# Reading substitutions in a minibinder against a CipC-like protein

The starting design is a 79-residue minibinder that lays its second and third helices against a putative CipC-like antibiotic response protein from Ascomycota.

Target sequence: MAWGWEQSDEAHREVYGERRHESSLSHELIAGAASFAGMKAWEDHQRKEGKPVSHAFAKEALAGFVGAEVDKLIETKGLDEADKIRARRHAKENAERMYDEHYVDRHGAPEYDPGRYPPHERFDRPVDRW

Starting design: SEEERKERFRDFAEEVREILRRESDPRKRRDKIFSVLARYQALTDDEKLTKLQISLVMDIMMLIYNGDDNYEAVFEKHL

Backbone model:
């Protein structure tokens, strides 16, 4: 199943929100949550710098942020090693799709340019832990 | 304290520098550097320290991406 902004936002709310239930977290839910959080971390940093970068560089850096966020989440969960690998891969792939959906498809951006293209509006929605 | 923050940042920066000295593959450099970042972020909730660490990492990432091995200049800038 291809995840997008809505599903990743909802996964993030489930994993980080007040209403977390005691159910176990799947690697897909972790991946969605981490892709959203990792994208936010990338946006927060890069928009302070203000400089354009190529899509290819943005995606490489995004992969790094998303991977770090997955590692934080799986460190506290009881996932086996195969599921940890799946979570890491899925999160990076999902973050790349989210990036393309917003900047390439929606805005037609030739590169990542924080001065010309706004961040996704879902980052402005209230969350318990930003 | 501000002195503790500077010391922790220096420790972090040295770990990143050692990765660059010992690892030449760009993808392995990226993965190892972000692994160190995640570990340091798990040890503290100091947002100013986290911001400094990320700023260093992103400058290094630009050099790695461009194939520029002159990374000591980045450490001089941040330290």
């Amino acid at each position: 199943m291809a995840w997008g902004w809505e599903q990743s936002d909802e996964a993030h709310r489930e994993v980080y929100g007040e209403r977390r239930h005691e159910s176990s977290l799947s690697h897909e839910l972790i991946a969605g949550a981490a892709s959203f959080a990792g994208m936010k971390a990338w946006e927060d940093h890069q928009r302070k710098e203000g400089k354009p970068v190529s899509h290819a560089f943005a995606k490489e850096a995004l992969a790094g942020f998303v991977g770090a966020e997955v590692d934080k989440l799986i460190e506290t969960k009881g996932l086996d090693e195969a599921d940890k690998i799946r979570a890491r891969r899925h999160a990076k792939e999902n973050a790349e799709r989210m990036y393309d959906e917003h900047y390439v498809d929606r805005h037609g951006a030739p590169e990542y340019d924080p001065g010309r293209y706004p961040p996704h509006e879902r980052f402005d929605r209230p969350v318990d832990r930003w | 304290s501000e002195e503790e923050r500077k010391e922790r940042f220096r420790d972090f920066a040295e770990e990143v520098r050692e990765i660059l000295r010992r690892e030449s593959d760009p993808r392995k450099r990226r993965d190892k550097i972000f692994s160190v970042l995640a570990r340091y972020q798990a040890l503290t909730d100091d947002e100013k320290l986290t911001k400094l660490q990320i700023s260093l990492v992103m400058d290094i990432m630009m050099l790695i991406y461009n194939g520029d091995d002159n990374y000591e200049a980045v450490f001089e800038k941040h330290l």

From helix 2, binder Phe34 and Ala38 rest near target Ala68, Gln41 hydrogen-bonds to target Lys72, and Arg27 and Arg30 form salt bridges with target Glu60. From helix 3, binder Ile54, Met58, Met61, Met62 and Tyr65 cover a largely nonpolar surface that includes target Trp42, His45, Phe57 and Phe65.

All structures and binding effects here are computed predictions, not laboratory measurements. Each trial alters the current lead, the best design so far, and is judged against it.

## Trial 1: arginine 27 to lysine

Problem: Would changing binder arginine 27 to lysine likely compromise the hold on the target?

Solution: Yes, likely compromising it. Arg27 pairs with target Glu60, whereas the variant cannot be placed reliably. Lysine keeps the charge, so arginine's reach or hydrogen-bonding geometry may matter.

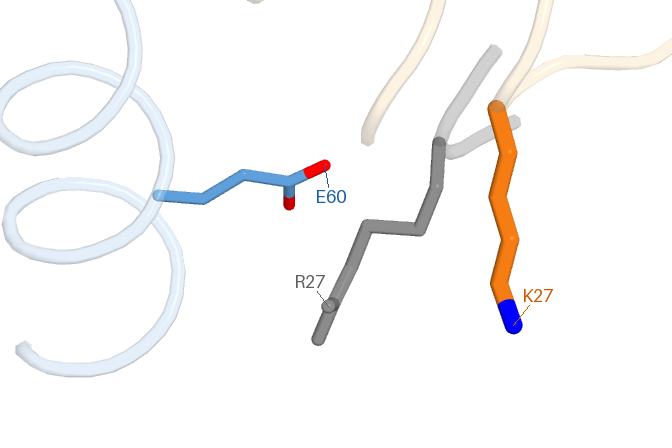
Arginine 27 to lysine near target Glu60, with the old side chain gray, the new one orange and target residues blue. Here and below, any dashes link polar atoms that lie close in one sampled model; the text goes by what most predictions agree on, which may be fewer bonds.

## Trial 2: methionine 61 to phenylalanine

Problem: Predict the consequence of binder methionine 61 to phenylalanine for target engagement.

Solution: Probably stronger engagement. Phe61 keeps methionine's contacts with target Phe57 and Glu60 and adds target Ala61, perhaps filling this patch better. Elsewhere, binder Arg30 no longer sits near the like-charged target Lys92, and binder Tyr65 leaves target Ala56. This becomes the current lead.

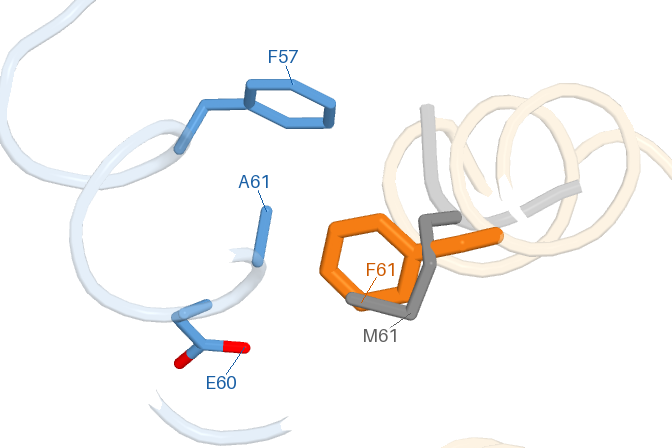
Methionine 61 to phenylalanine beside target Phe57, Glu60 and Ala61.

## Trial 3: tyrosine 65 to histidine

Problem: Should binder tyrosine 65 to histidine be considered a gain-of-binding variant?

Solution: No, a large loss is predicted. Tyr65 lies against target Phe57 and Glu60; with histidine, no dependable binding arrangement emerges. The smaller, more polar ring may cover target Phe57 poorly.

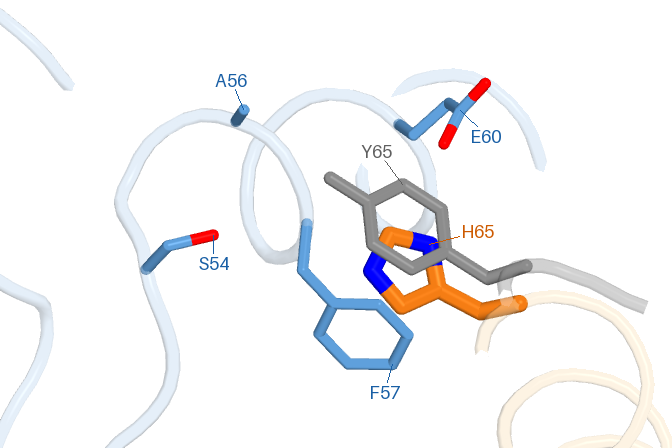
Tyrosine 65 to histidine near target Ala56, Phe57 and Glu60.

## Trial 4: arginine 30 to tryptophan, glutamine 41 to leucine

Problem: Would binder arginine 30 to tryptophan with glutamine 41 to leucine likely weaken the hold?

Solution: Yes, it would probably weaken. Trp30 gives up the salt bridge to target Glu60 and finds no lasting partner. Leu41 leans on target Lys72, which Gln41 only grazes in the current lead, and neighboring contacts shift. The missing bridge is a plausible cost, but neither substitution is tested alone.

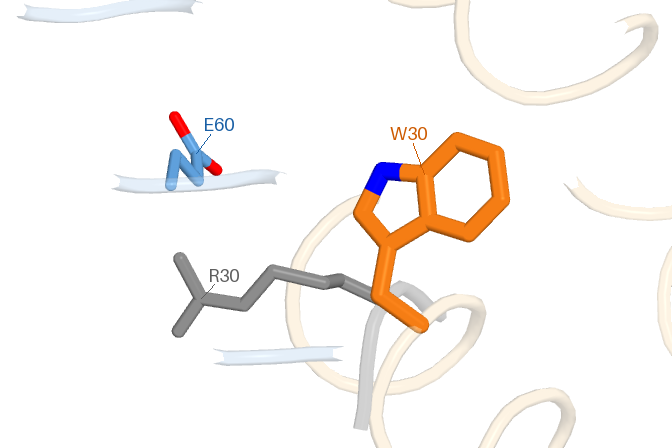
Arginine 30 to tryptophan near target Glu60.

## Trial 5: serine 35 to arginine, serine 55 to glycine

Problem: How would binder serine 35 to arginine with serine 55 to glycine affect engagement?

Solution: Probably much stronger engagement. Position 35, on helix 2, has no consistent target contact before or after, and position 55, on helix 3, only brushes target His45 either way. The contacts do not explain the gain, and neither substitution can be credited separately. Both enter the current lead.

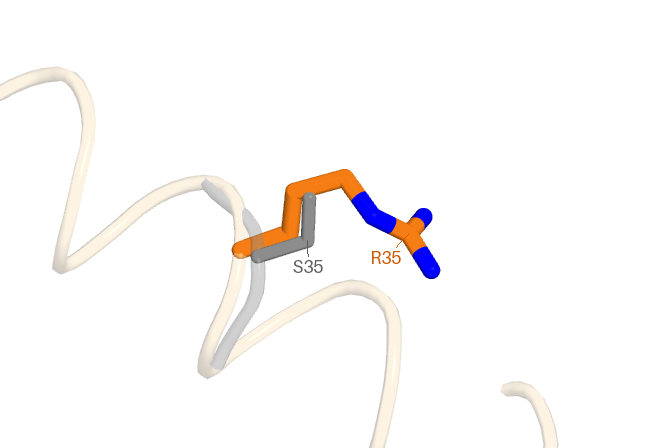
Serine 35 to arginine, with no target residue close enough to be drawn.

## Trial 6: phenylalanine 34 to histidine

Problem: Is binder phenylalanine 34 to histidine a gain-of-binding variant?

Solution: No, predicted binding falls sharply. Phe34 covers target Gly64 and Phe65, while the histidine variant has no trustworthy placement. Glycine leaves a flat patch on a helix, which probably suits a broad nonpolar ring better than a polar one.

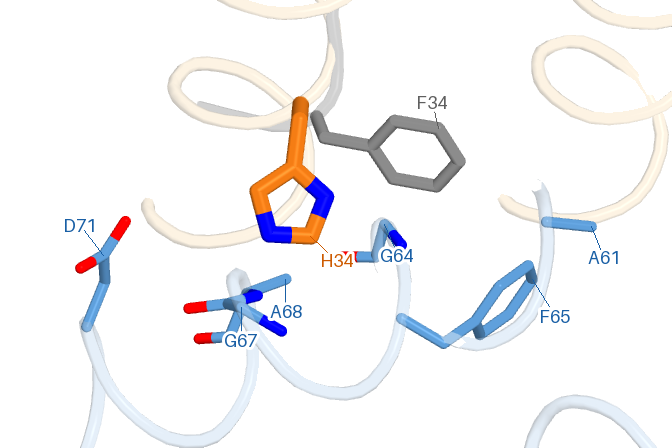
Phenylalanine 34 to histidine, overlaid on the earlier design's pose, near target Gly64, Phe65 and Ala68.

## Trial 7: phenylalanine 34 to tyrosine

Problem: Would binder phenylalanine 34 to tyrosine likely compromise the hold?

Solution: Yes, likely severely. Where Phe34 meets target Gly64 and Phe65, tyrosine leaves the modelled complex uncertain. Its only addition is a hydroxyl, which may lack room or a hydrogen-bond partner.

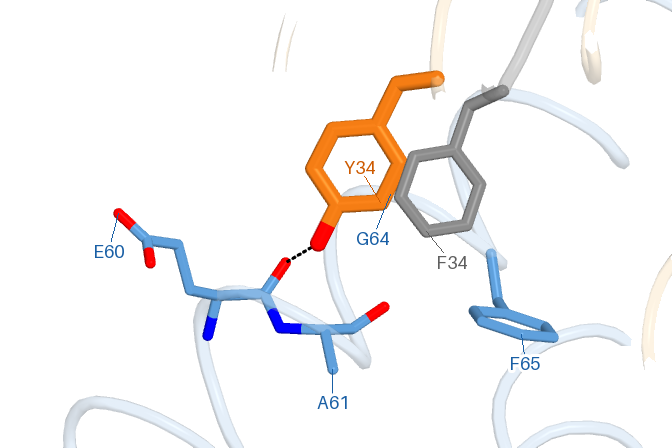
Phenylalanine 34 to tyrosine near target Ala61, Gly64 and Phe65.

## Trial 8: phenylalanine 61 to tyrosine

Problem: Predict the consequence of binder phenylalanine 61 to tyrosine for engagement.

Solution: Probably much weaker engagement. The ring still touches target Phe57, Glu60 and Ala61. Binder Leu37 gains target Phe65, but binder Asp59 approaches the like-charged target Glu49. That repulsion or the cost of burying a hydroxyl may contribute.

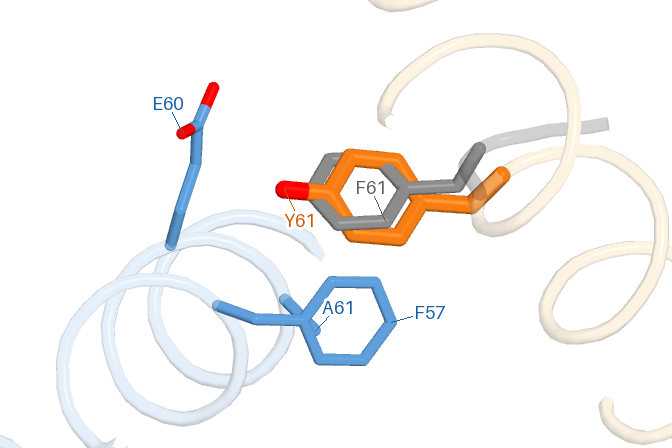
Phenylalanine 61 to tyrosine beside target Phe57, Glu60 and Ala61.

## Trial 9: alanine 38 to isoleucine

Problem: Should binder alanine 38 to isoleucine count as a gain of binding?

Solution: No, a large loss is expected. Ala38 sits against target Ala68, and the variant cannot be positioned with confidence. Facing alanines let helices approach closely, so a branched side chain may wedge them apart.

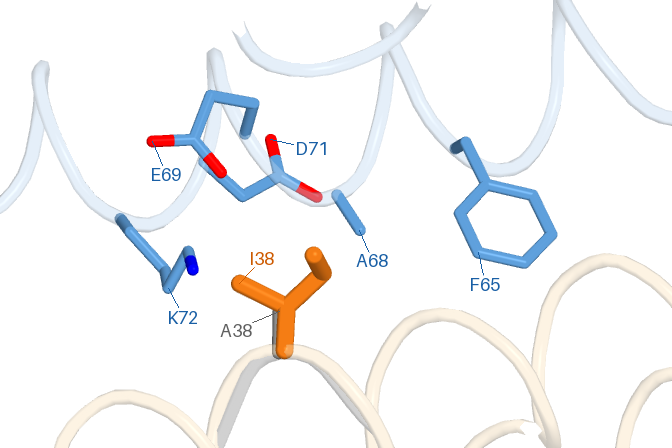
Alanine 38 to isoleucine, overlaid on the earlier design's pose, near target Ala68, Asp71 and Lys72.

## Trial 10: methionine 62 to histidine, tyrosine 65 to glutamate

Problem: Would binder methionine 62 to histidine with tyrosine 65 to glutamate likely loosen the hold?

Solution: Yes, probably a great deal. His62 keeps only a glancing version of methionine's contact with target Phe57. Glu65 still meets that ring but loses tyrosine's contact with target Glu60. Both put polar groups beside an aromatic surface, and either could be responsible.

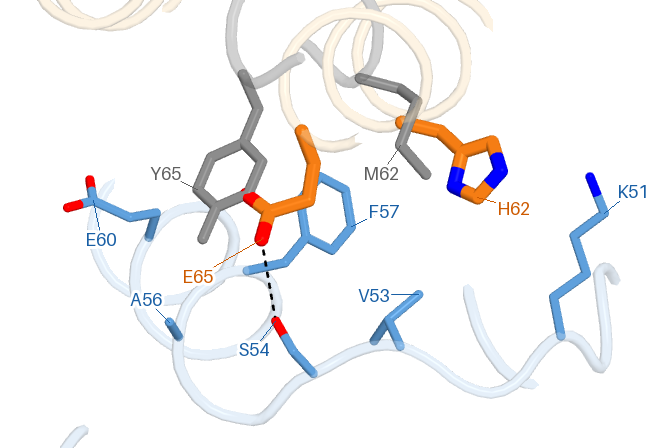
Methionine 62 to histidine and tyrosine 65 to glutamate near target Ala56, Phe57 and Glu60.

## Trial 11: alanine 38 to lysine, methionine 62 to glutamine

Problem: What would binder alanine 38 to lysine with methionine 62 to glutamine do to engagement?

Solution: Probably weaken it greatly. Ala38 contacts target Ala68 and Met62 contacts target Phe57, but the variant has no reliable docked position. Crowding at 38, polarity at 62, or both could account for this.

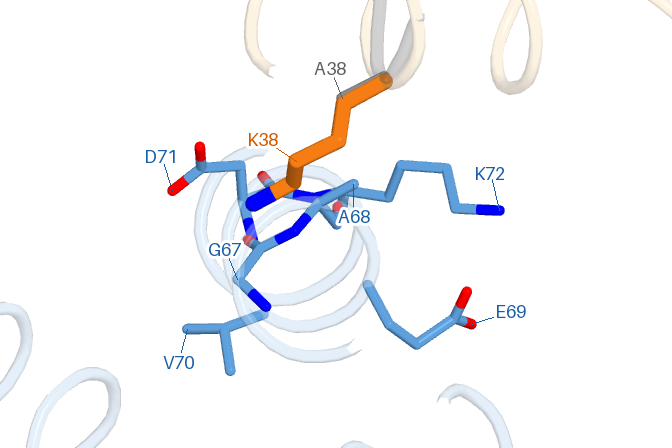
Alanine 38 to lysine, overlaid on the earlier design's pose, near target Ala68, Asp71 and Lys72.

## Trial 12: leucine 37 to tyrosine

Problem: Should binder leucine 37 to tyrosine be considered a gain-of-binding variant?

Solution: Yes, it is predicted to gain binding. Leu37 has no persistent target contact, whereas Tyr37 reaches target Phe65 and Ala68, apparently filling unused space. Binder Gln41, Ala42 and Val57 also settle against target Lys72, Glu75 and Phe65, respectively. This becomes the current lead.

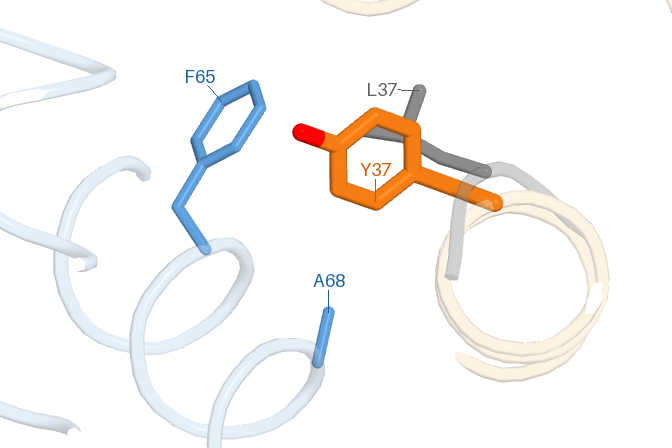
Leucine 37 to tyrosine beside target Phe65 and Ala68.

## Trial 13: glutamine 41 to asparagine, isoleucine 54 to phenylalanine

Problem: Would binder glutamine 41 to asparagine with isoleucine 54 to phenylalanine likely compromise the hold?

Solution: Yes, likely compromising it. The shorter Asn41 scarcely reaches target Lys72, on which Gln41 rests. Phe54 keeps isoleucine's contacts with target His45 and Phe65 and adds target Ala41, but binder Ala42 loses target Glu75 and binder Met58 loses target Ala61. Either substitution might disturb the fit.

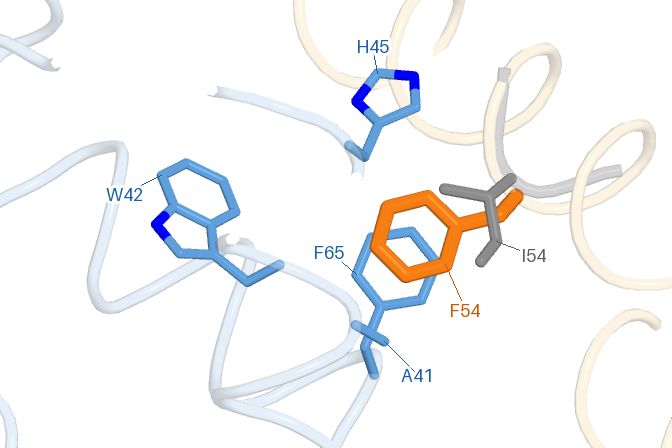
Isoleucine 54 to phenylalanine among target Ala41, Trp42, His45 and Phe65.

## Trial 14: glutamine 41 to aspartate, methionine 62 to isoleucine

Problem: Predict the consequence of binder glutamine 41 to aspartate with methionine 62 to isoleucine.

Solution: Probably no real change in engagement. Asp41 turns the contact with target Lys72 into a salt bridge but lies near the negative target Glu69, so the effects may cancel. Ile62 preserves the nonpolar contact with target Phe57, while binder Ala42 and Val57 lose their contacts. The current lead stays.

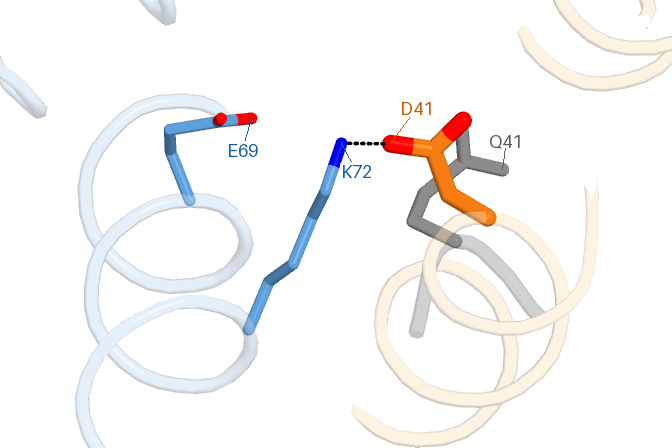
Glutamine 41 to aspartate near target Glu69 and Lys72.

## Trial 15: phenylalanine 61 to methionine

Problem: Is binder phenylalanine 61 to methionine a gain-of-binding variant?

Solution: No, predicted binding is about neutral. Met61 now matches the ring's contacts with target Phe57, Glu60 and Ala61, though binder Lys51 nears the like-charged target Lys48. Phenylalanine's earlier advantage seems to depend on the surrounding design. The current lead keeps Phe61.

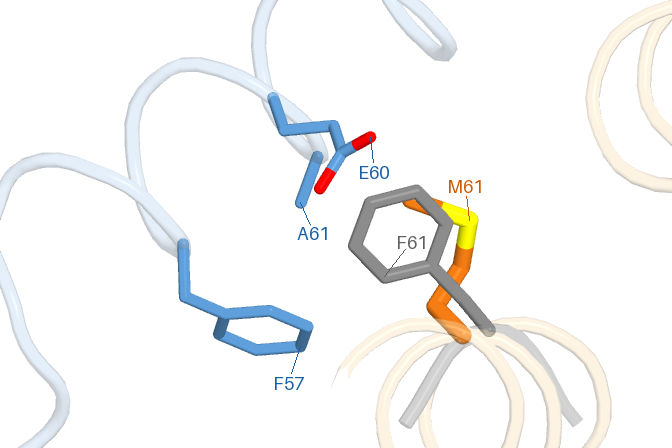
Phenylalanine 61 to methionine beside target Phe57, Glu60 and Ala61.

## Trial 16: alanine 38 to isoleucine

Problem: With Tyr37 present, would binder alanine 38 to isoleucine likely compromise the hold?

Solution: Yes, likely severely. Ala38 still meets target Ala68, and isoleucine again prevents a credible placement. The space appears to remain too tight.

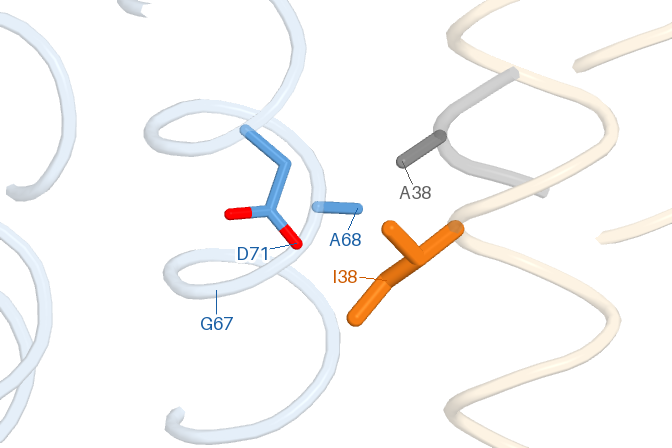
Alanine 38 to isoleucine near target Gly67, Ala68 and Asp71.

## Trial 17: phenylalanine 34 to leucine

Problem: Predict the consequence of binder phenylalanine 34 to leucine for engagement.

Solution: Probably weaker engagement. Leu34 keeps target Gly64 but misses target Phe65. Binder Phe61 also loses target Glu60 and Ala61, and binder Ala42 loses target Glu75. Leucine costs less than histidine or tyrosine did, suggesting that nonpolar character and ring shape both matter.

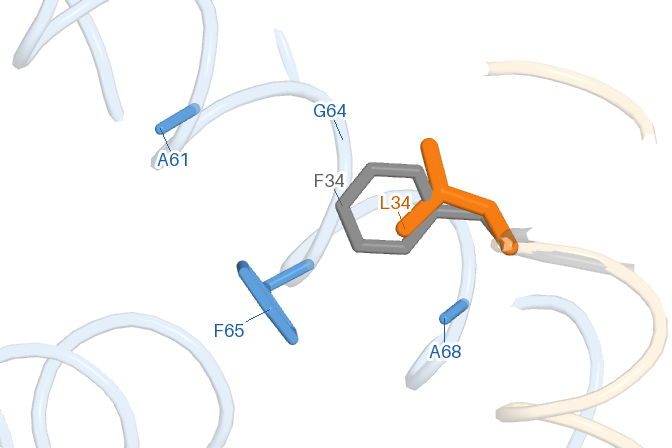
Phenylalanine 34 to leucine near target Gly64, Phe65 and Ala68.

## Trial 18: isoleucine 54 to arginine

Problem: Should binder isoleucine 54 to arginine count as a gain of binding?

Solution: No, a large loss is predicted. Arg54 retains target His45 and Phe65 and adds target Ala41, but brings a long, charged side chain into a mostly nonpolar site, probably unsettling it. Binder Gln41, Ala42 and Val57 lose their contacts, and binder Lys51 approaches target Lys48.

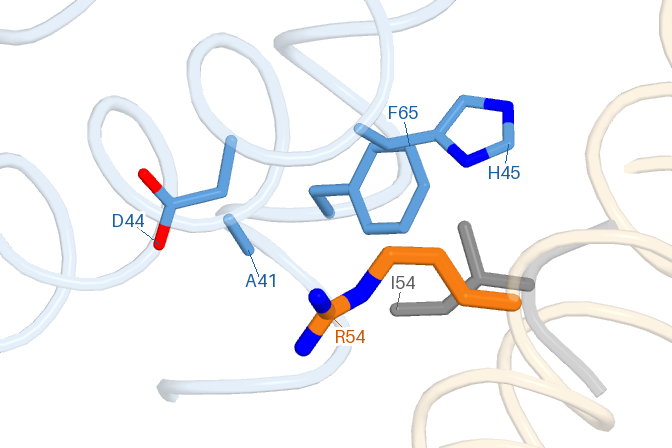
Isoleucine 54 to arginine near target Ala41, Asp44, His45 and Phe65.

## Trial 19: tyrosine 65 to phenylalanine

Problem: Would binder tyrosine 65 to phenylalanine likely compromise the hold?

Solution: Unlikely; the hold probably stays about the same. Binder Phe65 keeps target Phe57 and Glu60 and adds target Ala56. The six-membered ring seems to do the work, with the hydroxyl dispensable. The current lead keeps Tyr65.

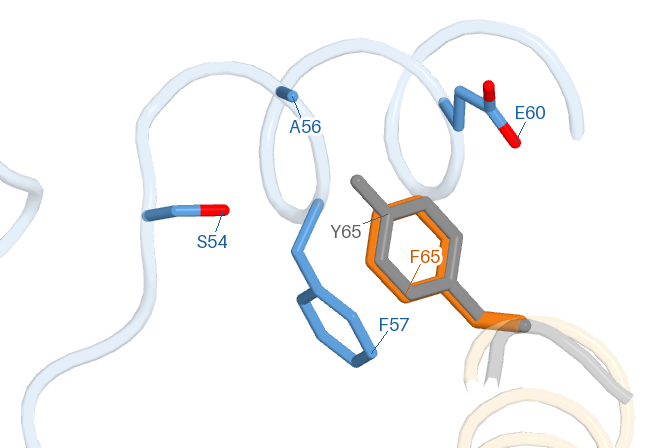
Tyrosine 65 to phenylalanine beside target Ala56, Phe57 and Glu60.

## The resulting design

The best design comes from trial 12 and carries serine 35 to arginine, leucine 37 to tyrosine, serine 55 to glycine and methionine 61 to phenylalanine. It is predicted to bind far better than the start, with a confidently modelled interface.

Final design: SEEERKERFRDFAEEVREILRRESDPRKRRDKIFRVYARYQALTDDEKLTKLQIGLVMDIFMLIYNGDDNYEAVFEKHL

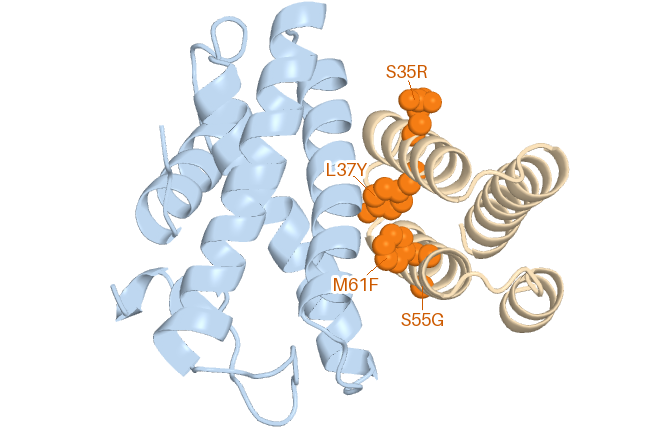
The whole final complex, with the target pale blue, the binder pale orange and side chains that differ from the start as orange spheres.

## What this target wants from a binder

The predictions favor nonpolar coverage of target Phe57 and Phe65. On binder helix 2, that means phenylalanine at 34, tyrosine at 37 and a small alanine at 38. On helix 3, it means isoleucine at 54, phenylalanine or methionine at 61, a nonpolar side chain at 62, and tyrosine or phenylalanine at 65. Binder Met58, never varied, spans target Trp42, His45, Phe57, Ala61 and Phe65.

Around this core, the predictions favor keeping binder Arg30, which pairs with target Glu60, and Arg27, although its own bridge is absent from the final model. Binder Arg35 and Gly55 help as a pair for reasons the contacts leave open.

They disfavor bulk at binder position 38, a hydroxyl on the ring at 34 or 61, histidine at 34 or 65, arginine at 54 and, less certainly, polar side chains at 62.